Antibody Fv changes against an ArnR1-like winged helix-turn-helix protein

The target is an ArnR1-like winged helix-turn-helix domain-containing protein from Parvarchaeum.

Target sequence: MGFADSKKSINKLFLRDKPFLLLRTINESTQPVYATLLSKKIDCSYAYIVKLIKIMNKMDLIDFEVRDRKKIINLTQKGKKIFKILYELEH

Starting Fv, numbered sequentially along each chain: VH: EVQLVESGGGLVQPGGSLRLSCAASGFTLSDYIMHWVRQAPGKGLEWVASIDLHKDRTYYADSVKGRFTISADTSKNTAYLQMNSLRAEDTAVYYCARASPGWYLDLSEYRFYWGQGTLVTVSS VL: DIQMTQSPSSLSASVGDRVTITCRASQSIRNNLAWYQQKPGKAPKLLIYSASILQSGVPSRFSGSRSGTDFTLTISSLQPEDFATYYCQQRGSSSGRWTFGQGTKVEIK

Folding the sequences together gives this model.
């Protein structure tokens, strides 16, 4: 997978539905978000969630916090902006 | 076993240049963030620079920006610190250190490893 | 940039004493704080990461806590091997930048 430009990579990533669902699940959750929760909510393998997390962190869409030996996944400000744009395009 | 070995330190005159190396073993450099931290004699720890190979980004402390360049050669599993326009205040032991990228979900990958340090002396 | 203000700069204590060292961040850093121990001529050794998680192999007499932007390292009963200099370190998850506190030298008596 070639990432010559982060803008180009974001466009390619969100041609698929699961990456959008990942951002939506994080944005709408009122509880701490873990990778196992994402796997369940989005109905995809844990391995695929890990792949998406790696890609989205590279693009600065998500970041992390470690609490009680568990890793919590949060949207960055850039992630929130991208989610809002994608959500508005739904309509 | 994870190991980091610094080399390239030595005595250099003010205005000179030196290249430090951090040879890594036991892990693949491209999956991690590599840092240089220095400590002047009798002083505290000062972060110098880092390279995030996952995000293709470099970061520098203001005290070294424009004079130092951090880089890595993944084929040699080695990080480098090119130090130009050296000053007396750059005299320090230089450590390289490894930090896990945030996307690693396995907390065992959050162990931090430091090299033994290499001494750089900038003196007339 | 985030500043880390560490206090005290030094302290004297006896074996068995409870020792407390504090760091204050100039802005929120969530739990992205580590504590290190350094002995003369040695590289720093990680004690605690993510504000309160003890690194493997570190004795349980070491603990860390957070209240807002204030962070505390506690040694519940000081041992002879604990005389060293201690540093806090901010580690931003969205930035590759690190910032260290000034250090606290823990001395006998």

All structures and effects described here are a model's predictions, plausible but not checked by experiment.

Mutant 1. Heavy-chain G102P/L107G and light-chain N31H/I53S are made in the starting design, our initial reference. Heavy-chain Gly102 hydrogen-bonds through its backbone to target Lys71, and Leu107 rests against target Val66 and Arg69. Light-chain Ile53 grazes that same pair, and Asn31 hydrogen-bonds to target Glu65. Following these changes, the binder is predicted to bind less tightly. The model cannot place it reliably. Proline removes a backbone NH and glycine removes a nonpolar side chain, so either may disturb CDR-H3, but no change is isolated. The reference stays.

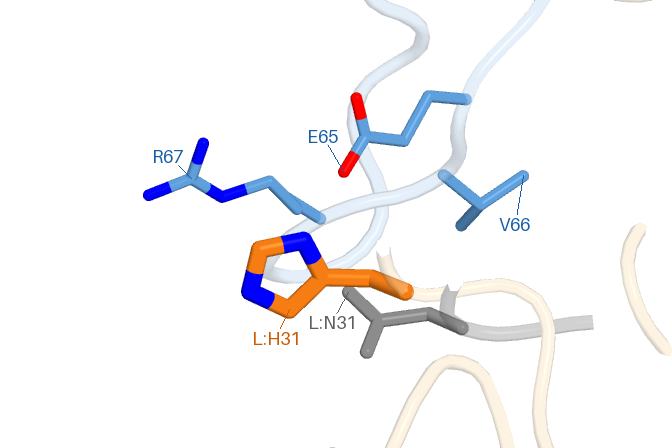
Light-chain N31H near target Glu65, Val66 and Arg67, with the old side chain gray, the new one orange and target residues blue. In every panel, a dashed line is a polar contact in that particular model; the text follows the consensus of the predictions, so the two can differ.

Mutant 2. The changes are heavy-chain H54F/R111Q and light-chain L54D/R91Y. Only heavy-chain His54, in CDR-H2, has lasting contact, lying against target Lys54 and Lys58 and hydrogen-bonding to the backbone of the former. In summary, predicted binding moves upward, and this mutant becomes the reference. Phe54 gives up the hydrogen bond but stays against both lysines, whose long aliphatic stems can suit a ring. Heavy-chain Lys55 and light-chain Asn31 gain hydrogen bonds to the backbones of target Asn57 and Val66, respectively. Heavy-chain Leu107 reaches target Lys70, while Tyr110 leaves target Lys71. The credit belongs to the set.

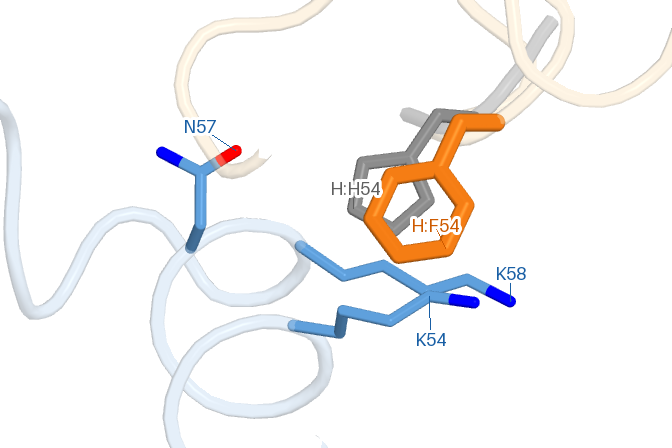
Heavy-chain H54F beside target Lys54, Asn57 and Lys58.

Mutant 3. Heavy-chain F54D replaces the ring lying against target Lys54 and Lys58, and light-chain I53W replaces a CDR-L2 side chain touching target Arg69. With both in place, predicted binding is far weaker than for the reference, which we keep. No dependable bound structure emerges. The lost ring or the bulky tryptophan could be responsible, and this mutant cannot separate them.

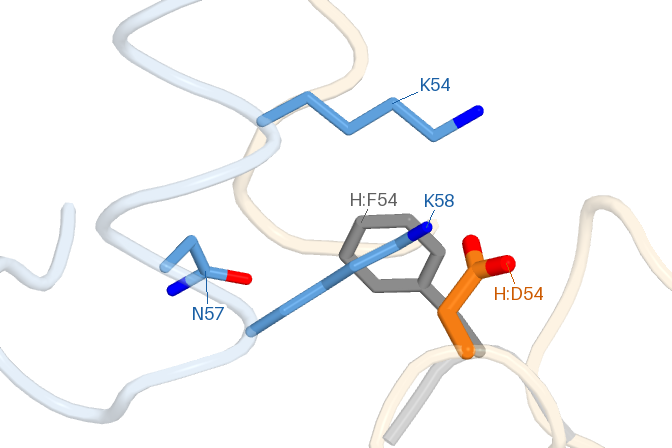
Heavy-chain F54D with target Lys54, Asn57 and Lys58.

Mutant 4. Heavy-chain G102S adds a small polar side chain in CDR-H3, where glycine offers only a backbone hydrogen bond to target Lys71. The computed effect is favorable for binding, and the change is carried forward. Ser102 keeps that bond, adds one to target Asn57 and touches target Phe64, which heavy-chain Leu105 now also reaches. As a lone change, it earns the credit. Serine probably fills a little spare room, and may steady the loop.

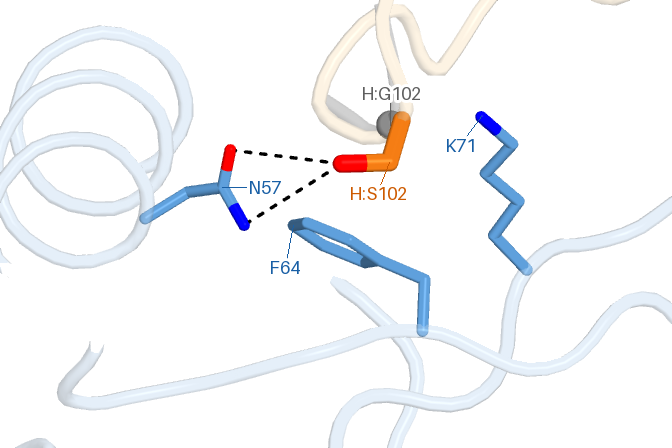
Heavy-chain G102S among target Asn57, Phe64 and Lys71.

Mutant 5. We combine heavy-chain Y104F/L107F with light-chain Y49F/D54E. Heavy-chain Tyr104 bonds through its backbone to target Lys71, and Leu107 lies across target Val66, Arg69, Lys70 and Lys71. Light-chain Tyr49, in the framework, has no regular contact, and Asp54 only brushes target Arg69. The combination seems inconsequential for predicted binding, so the reference is unchanged. The contacts persist, suggesting that position 104 does not need its hydroxyl and that position 107 can accept a nonpolar ring.

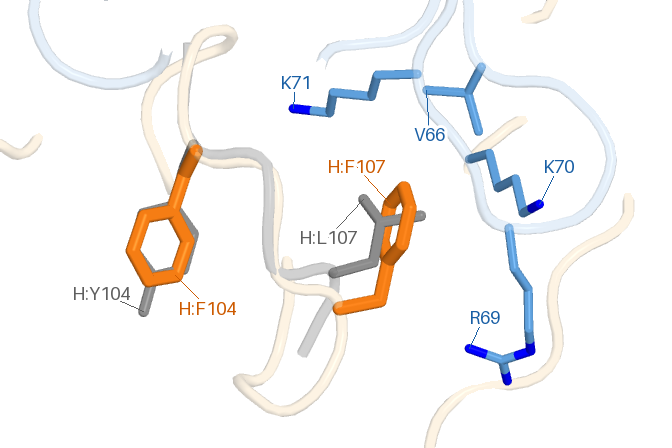
Heavy-chain Y104F/L107F with target Val66, Arg69, Lys70 and Lys71.

Mutant 6. Heavy-chain A99S/Y104N alters Ala99, which makes no sustained contact, and Tyr104, whose backbone bonds to target Lys71. Following this pair, the binder is expected to bind more tightly, and it becomes the reference. Asn104 keeps the backbone bond, and Ser99 still does not engage the target, so the contacts do not explain the gain. Notice that tyrosine, phenylalanine and asparagine all support the same main-chain interaction.

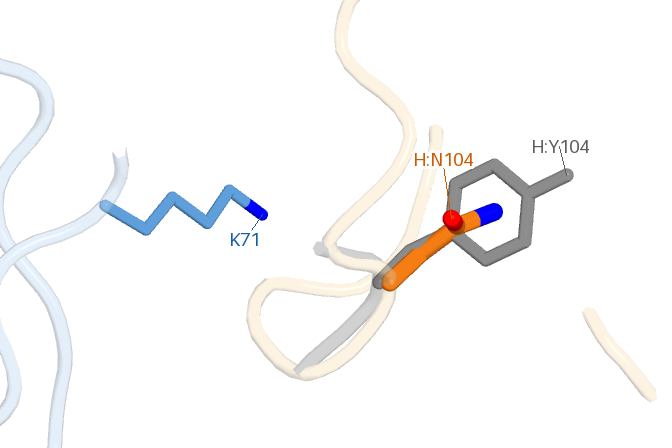
Heavy-chain Y104N next to target Lys71.

Mutant 7. Heavy-chain L105G/L107V shortens two CDR-H3 leucines. Leu105 sits against target Phe64 and Lys71, and Leu107 against target Val66, Arg69 and Lys70. The direction of predicted binding is sharply downward, and the reference stays. Val107 retains its partners, whereas Gly105 loses Phe64 and scarcely reaches Lys71. The likelier cause is therefore the loss of nonpolar bulk at 105, perhaps with added loop flexibility, although valine may contribute.

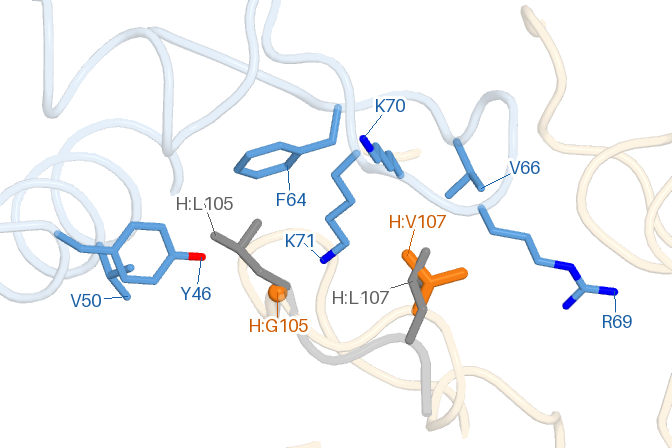
Heavy-chain L105G/L107V with target residues including Phe64, Val66, Arg69 and Lys71.

Mutant 8. Heavy-chain L107M is made alone, at the leucine that covers target Val66, Arg69 and Lys70. With methionine in place, modelled binding is about the same as for the reference, and the change is not adopted. Met107 holds Val66 and Arg69 and trades Lys70 for Lys71, while heavy-chain Ser102 loses its hydrogen bond to target Asn57. A flexible nonpolar side chain apparently serves about as well as leucine here.

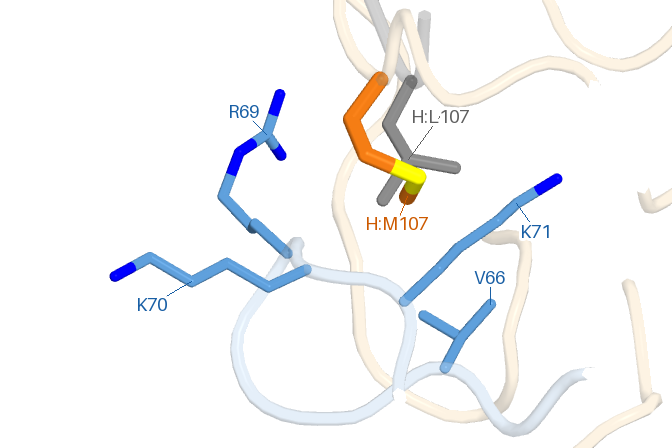
Heavy-chain L107M against target Val66, Arg69, Lys70 and Lys71.

Mutant 9. Heavy-chain F54D is paired with light-chain R30I. Phe54 lies against target Lys54 and Lys58, while Arg30, in CDR-L1, forms a salt bridge with target Asp63 and touches target Glu65. The predicted effect is neutral for binding, so we keep the reference. Asp54 makes a backbone hydrogen bond with Lys58, and Ile30 has no persistent partner. Neither the ring nor this salt bridge appears indispensable, though opposing effects could cancel. This shifts suspicion in mutant 3 toward light-chain I53W, with the caution that the reference has since changed.

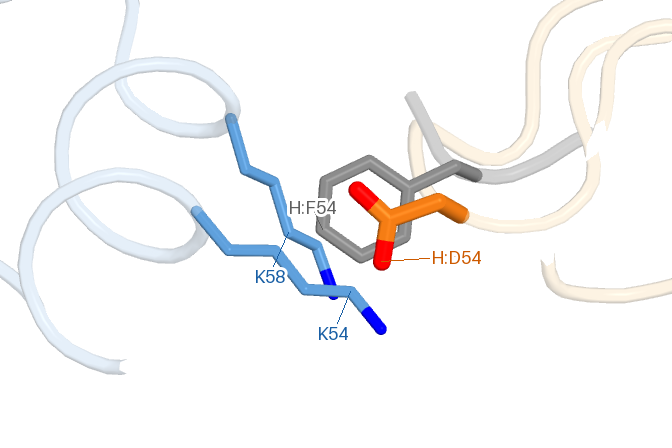
Heavy-chain F54D near target Lys54 and Lys58.

Mutant 10. The changes are heavy-chain K55Q/R57K/P101S and light-chain R30T. Heavy-chain Lys55 hydrogen-bonds to target Asn57, leans on it and Lys58, and forms a salt bridge with target Asp60. Heavy-chain Arg57 and Pro101 lightly touch target Asp60 and Lys71, respectively, and light-chain Arg30 meets target Asp63 and Glu65. This set seems strongly unfavorable to predicted binding and is dropped. Gln55 retains only a hydrogen bond to the Asn57 backbone, Lys57 disengages, Ser101 remains marginal, and Thr30 just grazes Glu65. Losing the salt bridges to both aspartates is a plausible cause, although losing proline may also loosen CDR-H3.

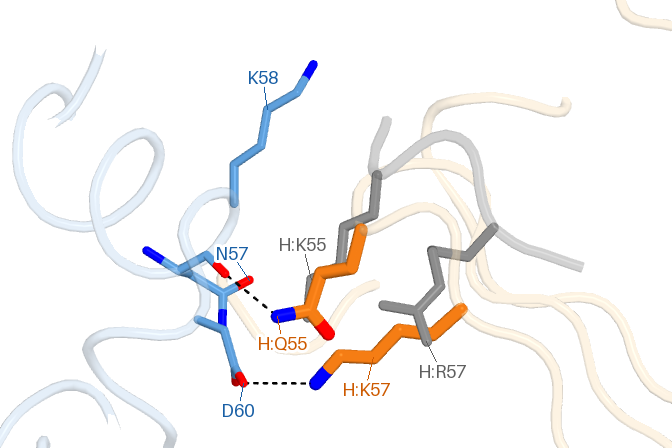
Heavy-chain K55Q/R57K with target Asn57, Lys58 and Asp60.

Mutant 11. Heavy-chain L29F/L107M changes Leu29, a CDR-H1 residue without lasting target contact, and Leu107, which covers target Val66, Arg69 and Lys70. Following these changes, tighter binding is predicted, and the mutant becomes the reference. Met107 again exchanges Lys70 for Lys71. Phe29 does not engage the target, but nearby heavy-chain Asp31 gains a salt bridge with target Lys54. Since L107M alone was neutral in the same reference, L29F probably supplies the gain, perhaps by repositioning CDR-H1.

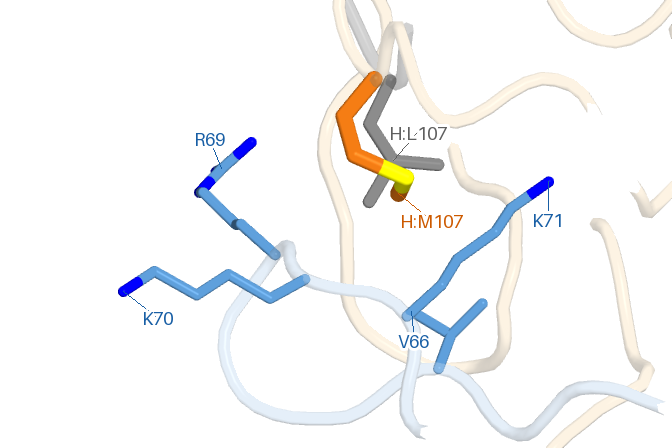
Heavy-chain L107M beside target Val66, Arg69, Lys70 and Lys71.

Mutant 12. Heavy-chain W103Y exchanges the CDR-H3 tryptophan that lies against target Lys54, Asn57 and Phe64. In summary, computed binding goes down, and the reference stays. Tyr103 touches the same residues, so the identity of the partners does not explain the loss. The larger indole probably covers this surface between helix and strand more fully.

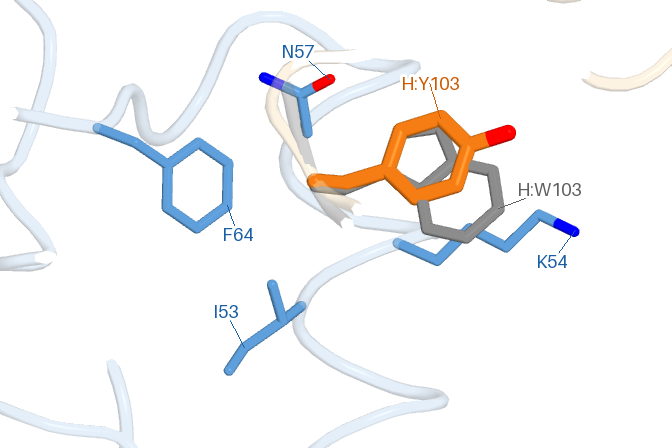
Heavy-chain W103Y among target Ile53, Lys54, Asn57 and Phe64.

Mutant 13. Heavy-chain L105F comes with light-chain R30G. Leu105 now touches target Ile53 and Lys71, and Arg30 pairs with target Asp63. With these changes in place, expected binding is far weaker than for the reference, and neither is kept. Phe105 additionally reaches target Ala35 and Phe64, but heavy-chain Trp103 loses target Asn57, heavy-chain Met107 loses target Val66, and light-chain Gly30 makes no regular contact. Since mutant 9 tolerated losing the arginine, the ring may be displacing its neighbors, though glycine could also unsettle CDR-L1. Touching more residues need not mean fitting better.

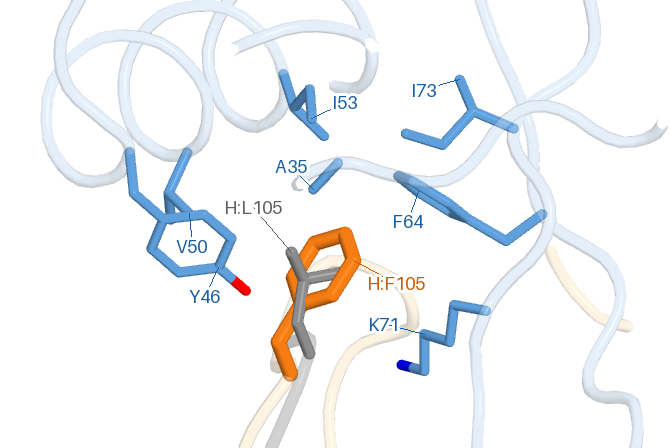
Heavy-chain L105F with target residues including Ala35, Ile53, Phe64 and Lys71.

Mutant 14. Heavy-chain M107Y replaces the methionine spanning target Val66, Arg69 and Lys71. The predicted effect is highly unfavorable for binding, so methionine stays. Tyr107 lies along Arg69, Lys70 and Lys71 and hydrogen-bonds to the Lys71 backbone, but it leaves Val66. Phenylalanine was tolerated in mutant 5, so a ring alone is an unlikely explanation. The hydroxyl may instead pull the side chain away from Val66, which leucine, valine, methionine and phenylalanine can all reach.

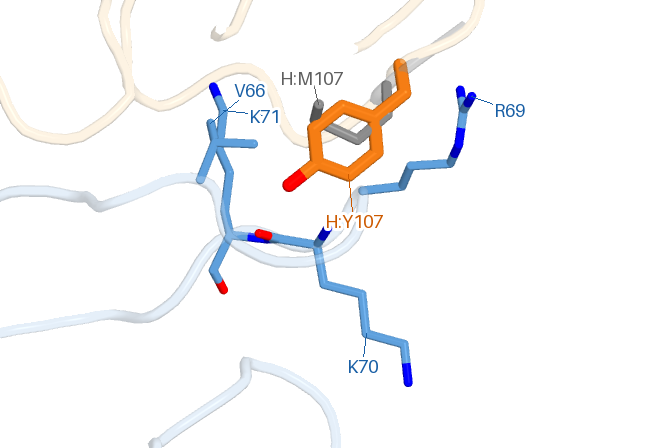
Heavy-chain M107Y with target Val66, Arg69, Lys70 and Lys71.

Mutant 15. We combine heavy-chain D31Y/K55L with light-chain S50M/I53D. Heavy-chain Asp31 and Lys55 form salt bridges with target Lys54 and Asp60, respectively, and Lys55 also touches target Asn57 and bonds to its backbone. Light-chain Ser50 rests on target Val66, and Ile53 on target Arg69. The combination seems very unfavorable to predicted binding, and the reference holds. The model finds no trustworthy placement. Removing both charge pairs may matter, but so may either CDR-L2 change.

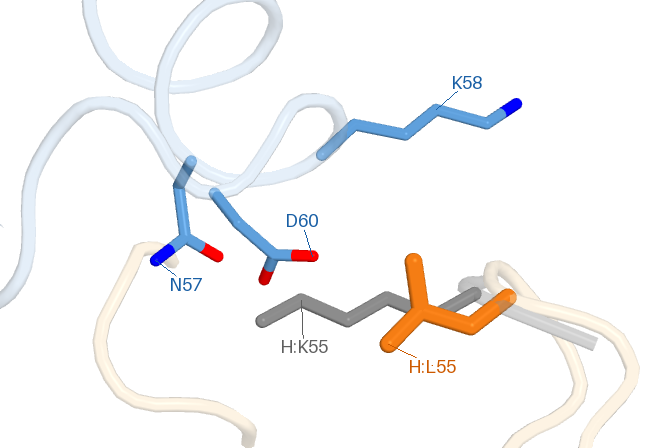
Heavy-chain K55L, laid onto the reference pose, near target Asn57, Lys58 and Asp60.

Mutant 16. Heavy-chain R57S alters an arginine now paired with target Asp60, and light-chain S50M enlarges the serine against target Val66. Following these changes, the binder is expected to bind less tightly, so both are left behind. Ser57 disengages, while Met50 still meets Val66. The salt bridges from heavy-chain Lys55 to target Asp60 and from light-chain Arg30 to target Asp63 also disappear, and heavy-chain Leu105 leaves target Ile53. Such scattered losses suggest a shift of the whole binder, which either change might cause.

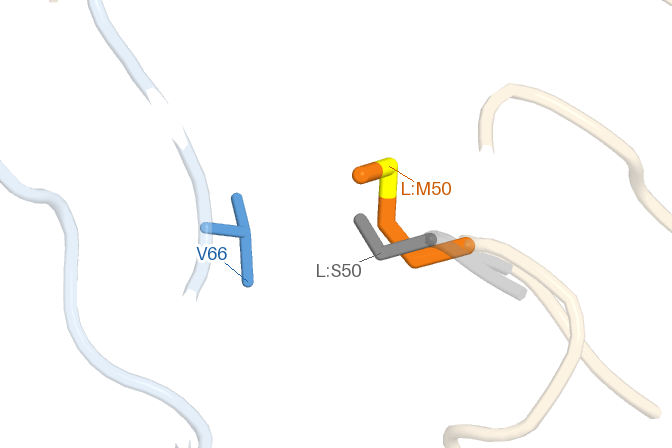
Light-chain S50M beside target Val66.

Mutant 17. Heavy-chain S102I/W103E/N104Q is joined by light-chain R30L. Ser102 and Asn104 bond through their backbones to target Lys71, Trp103 covers target Lys54, Asn57 and Phe64, and Arg30 pairs with target Asp63. The direction of predicted binding is steeply downward, and the reference stays. No reliable complex is obtained. Putting a charge in place of the indole is a likely cause, given that even tyrosine fell short, but isoleucine may also crowd position 102.

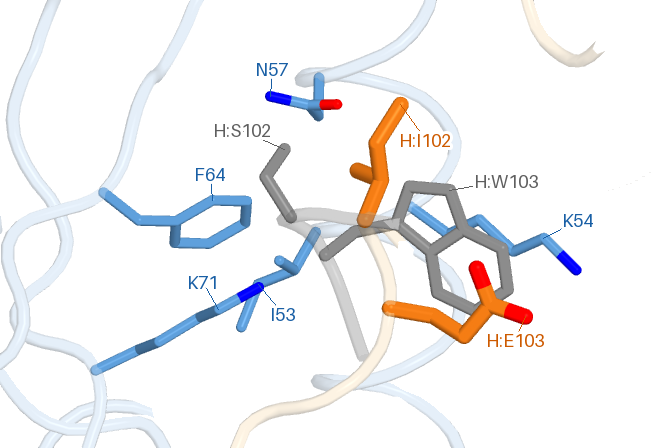
Heavy-chain S102I/W103E with target Ile53, Lys54, Asn57, Phe64 and Lys71.

The best design is mutant 11, carrying heavy-chain L29F/H54F/A99S/G102S/Y104N/L107M/R111Q and light-chain L54D/R91Y. Its interface is modelled with confidence, and it is predicted to bind far better than the starting design.

Final sequence: VH: EVQLVESGGGLVQPGGSLRLSCAASGFTFSDYIMHWVRQAPGKGLEWVASIDLFKDRTYYADSVKGRFTISADTSKNTAYLQMNSLRAEDTAVYYCARSSPSWNLDMSEYQFYWGQGTLVTVSS VL: DIQMTQSPSSLSASVGDRVTITCRASQSIRNNLAWYQQKPGKAPKLLIYSASIDQSGVPSRFSGSRSGTDFTLTISSLQPEDFATYYCQQYGSSSGRWTFGQGTKVEIK

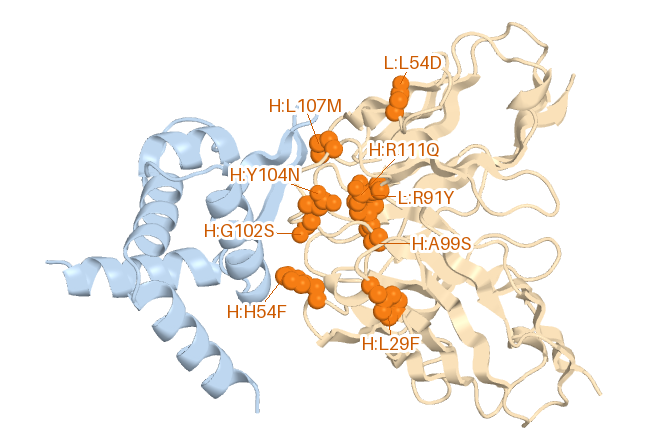
The final complex, with the target pale blue, the binder pale orange and side chains that differ from the start shown as orange spheres.

For this target, the predictions favor an interface centered on heavy-chain CDR-H3. They prefer tryptophan at 103 against target Lys54, Asn57 and Phe64, leucine at 105 against target Ile53 and Lys71, and a nonpolar residue such as methionine or leucine at 107 that reaches target Val66. Positions 102 and 104 hold target Lys71 through their backbones. Serine is preferred to glycine at 102, while 104 accepts varied side chains.

Around this center, the predictions favor complementary charges: heavy-chain Lys55 and Arg57 facing target Asp60, and heavy-chain Asp31 facing target Lys54, apparently helped by heavy-chain Phe29. Heavy-chain Phe54 and light-chain Arg30 make contacts but seem more replaceable. Light-chain Asn31, Ser50 and Ile53 line target Val66 and Arg69, and every mutant altering them fares worse, though always alongside other changes.

The predictions most directly discourage tyrosine at heavy-chain 103 or 107. On evidence from combined changes, they also advise against glycine or phenylalanine at heavy-chain 105, an acidic residue at 103, and removing the positive charges that face target Asp60.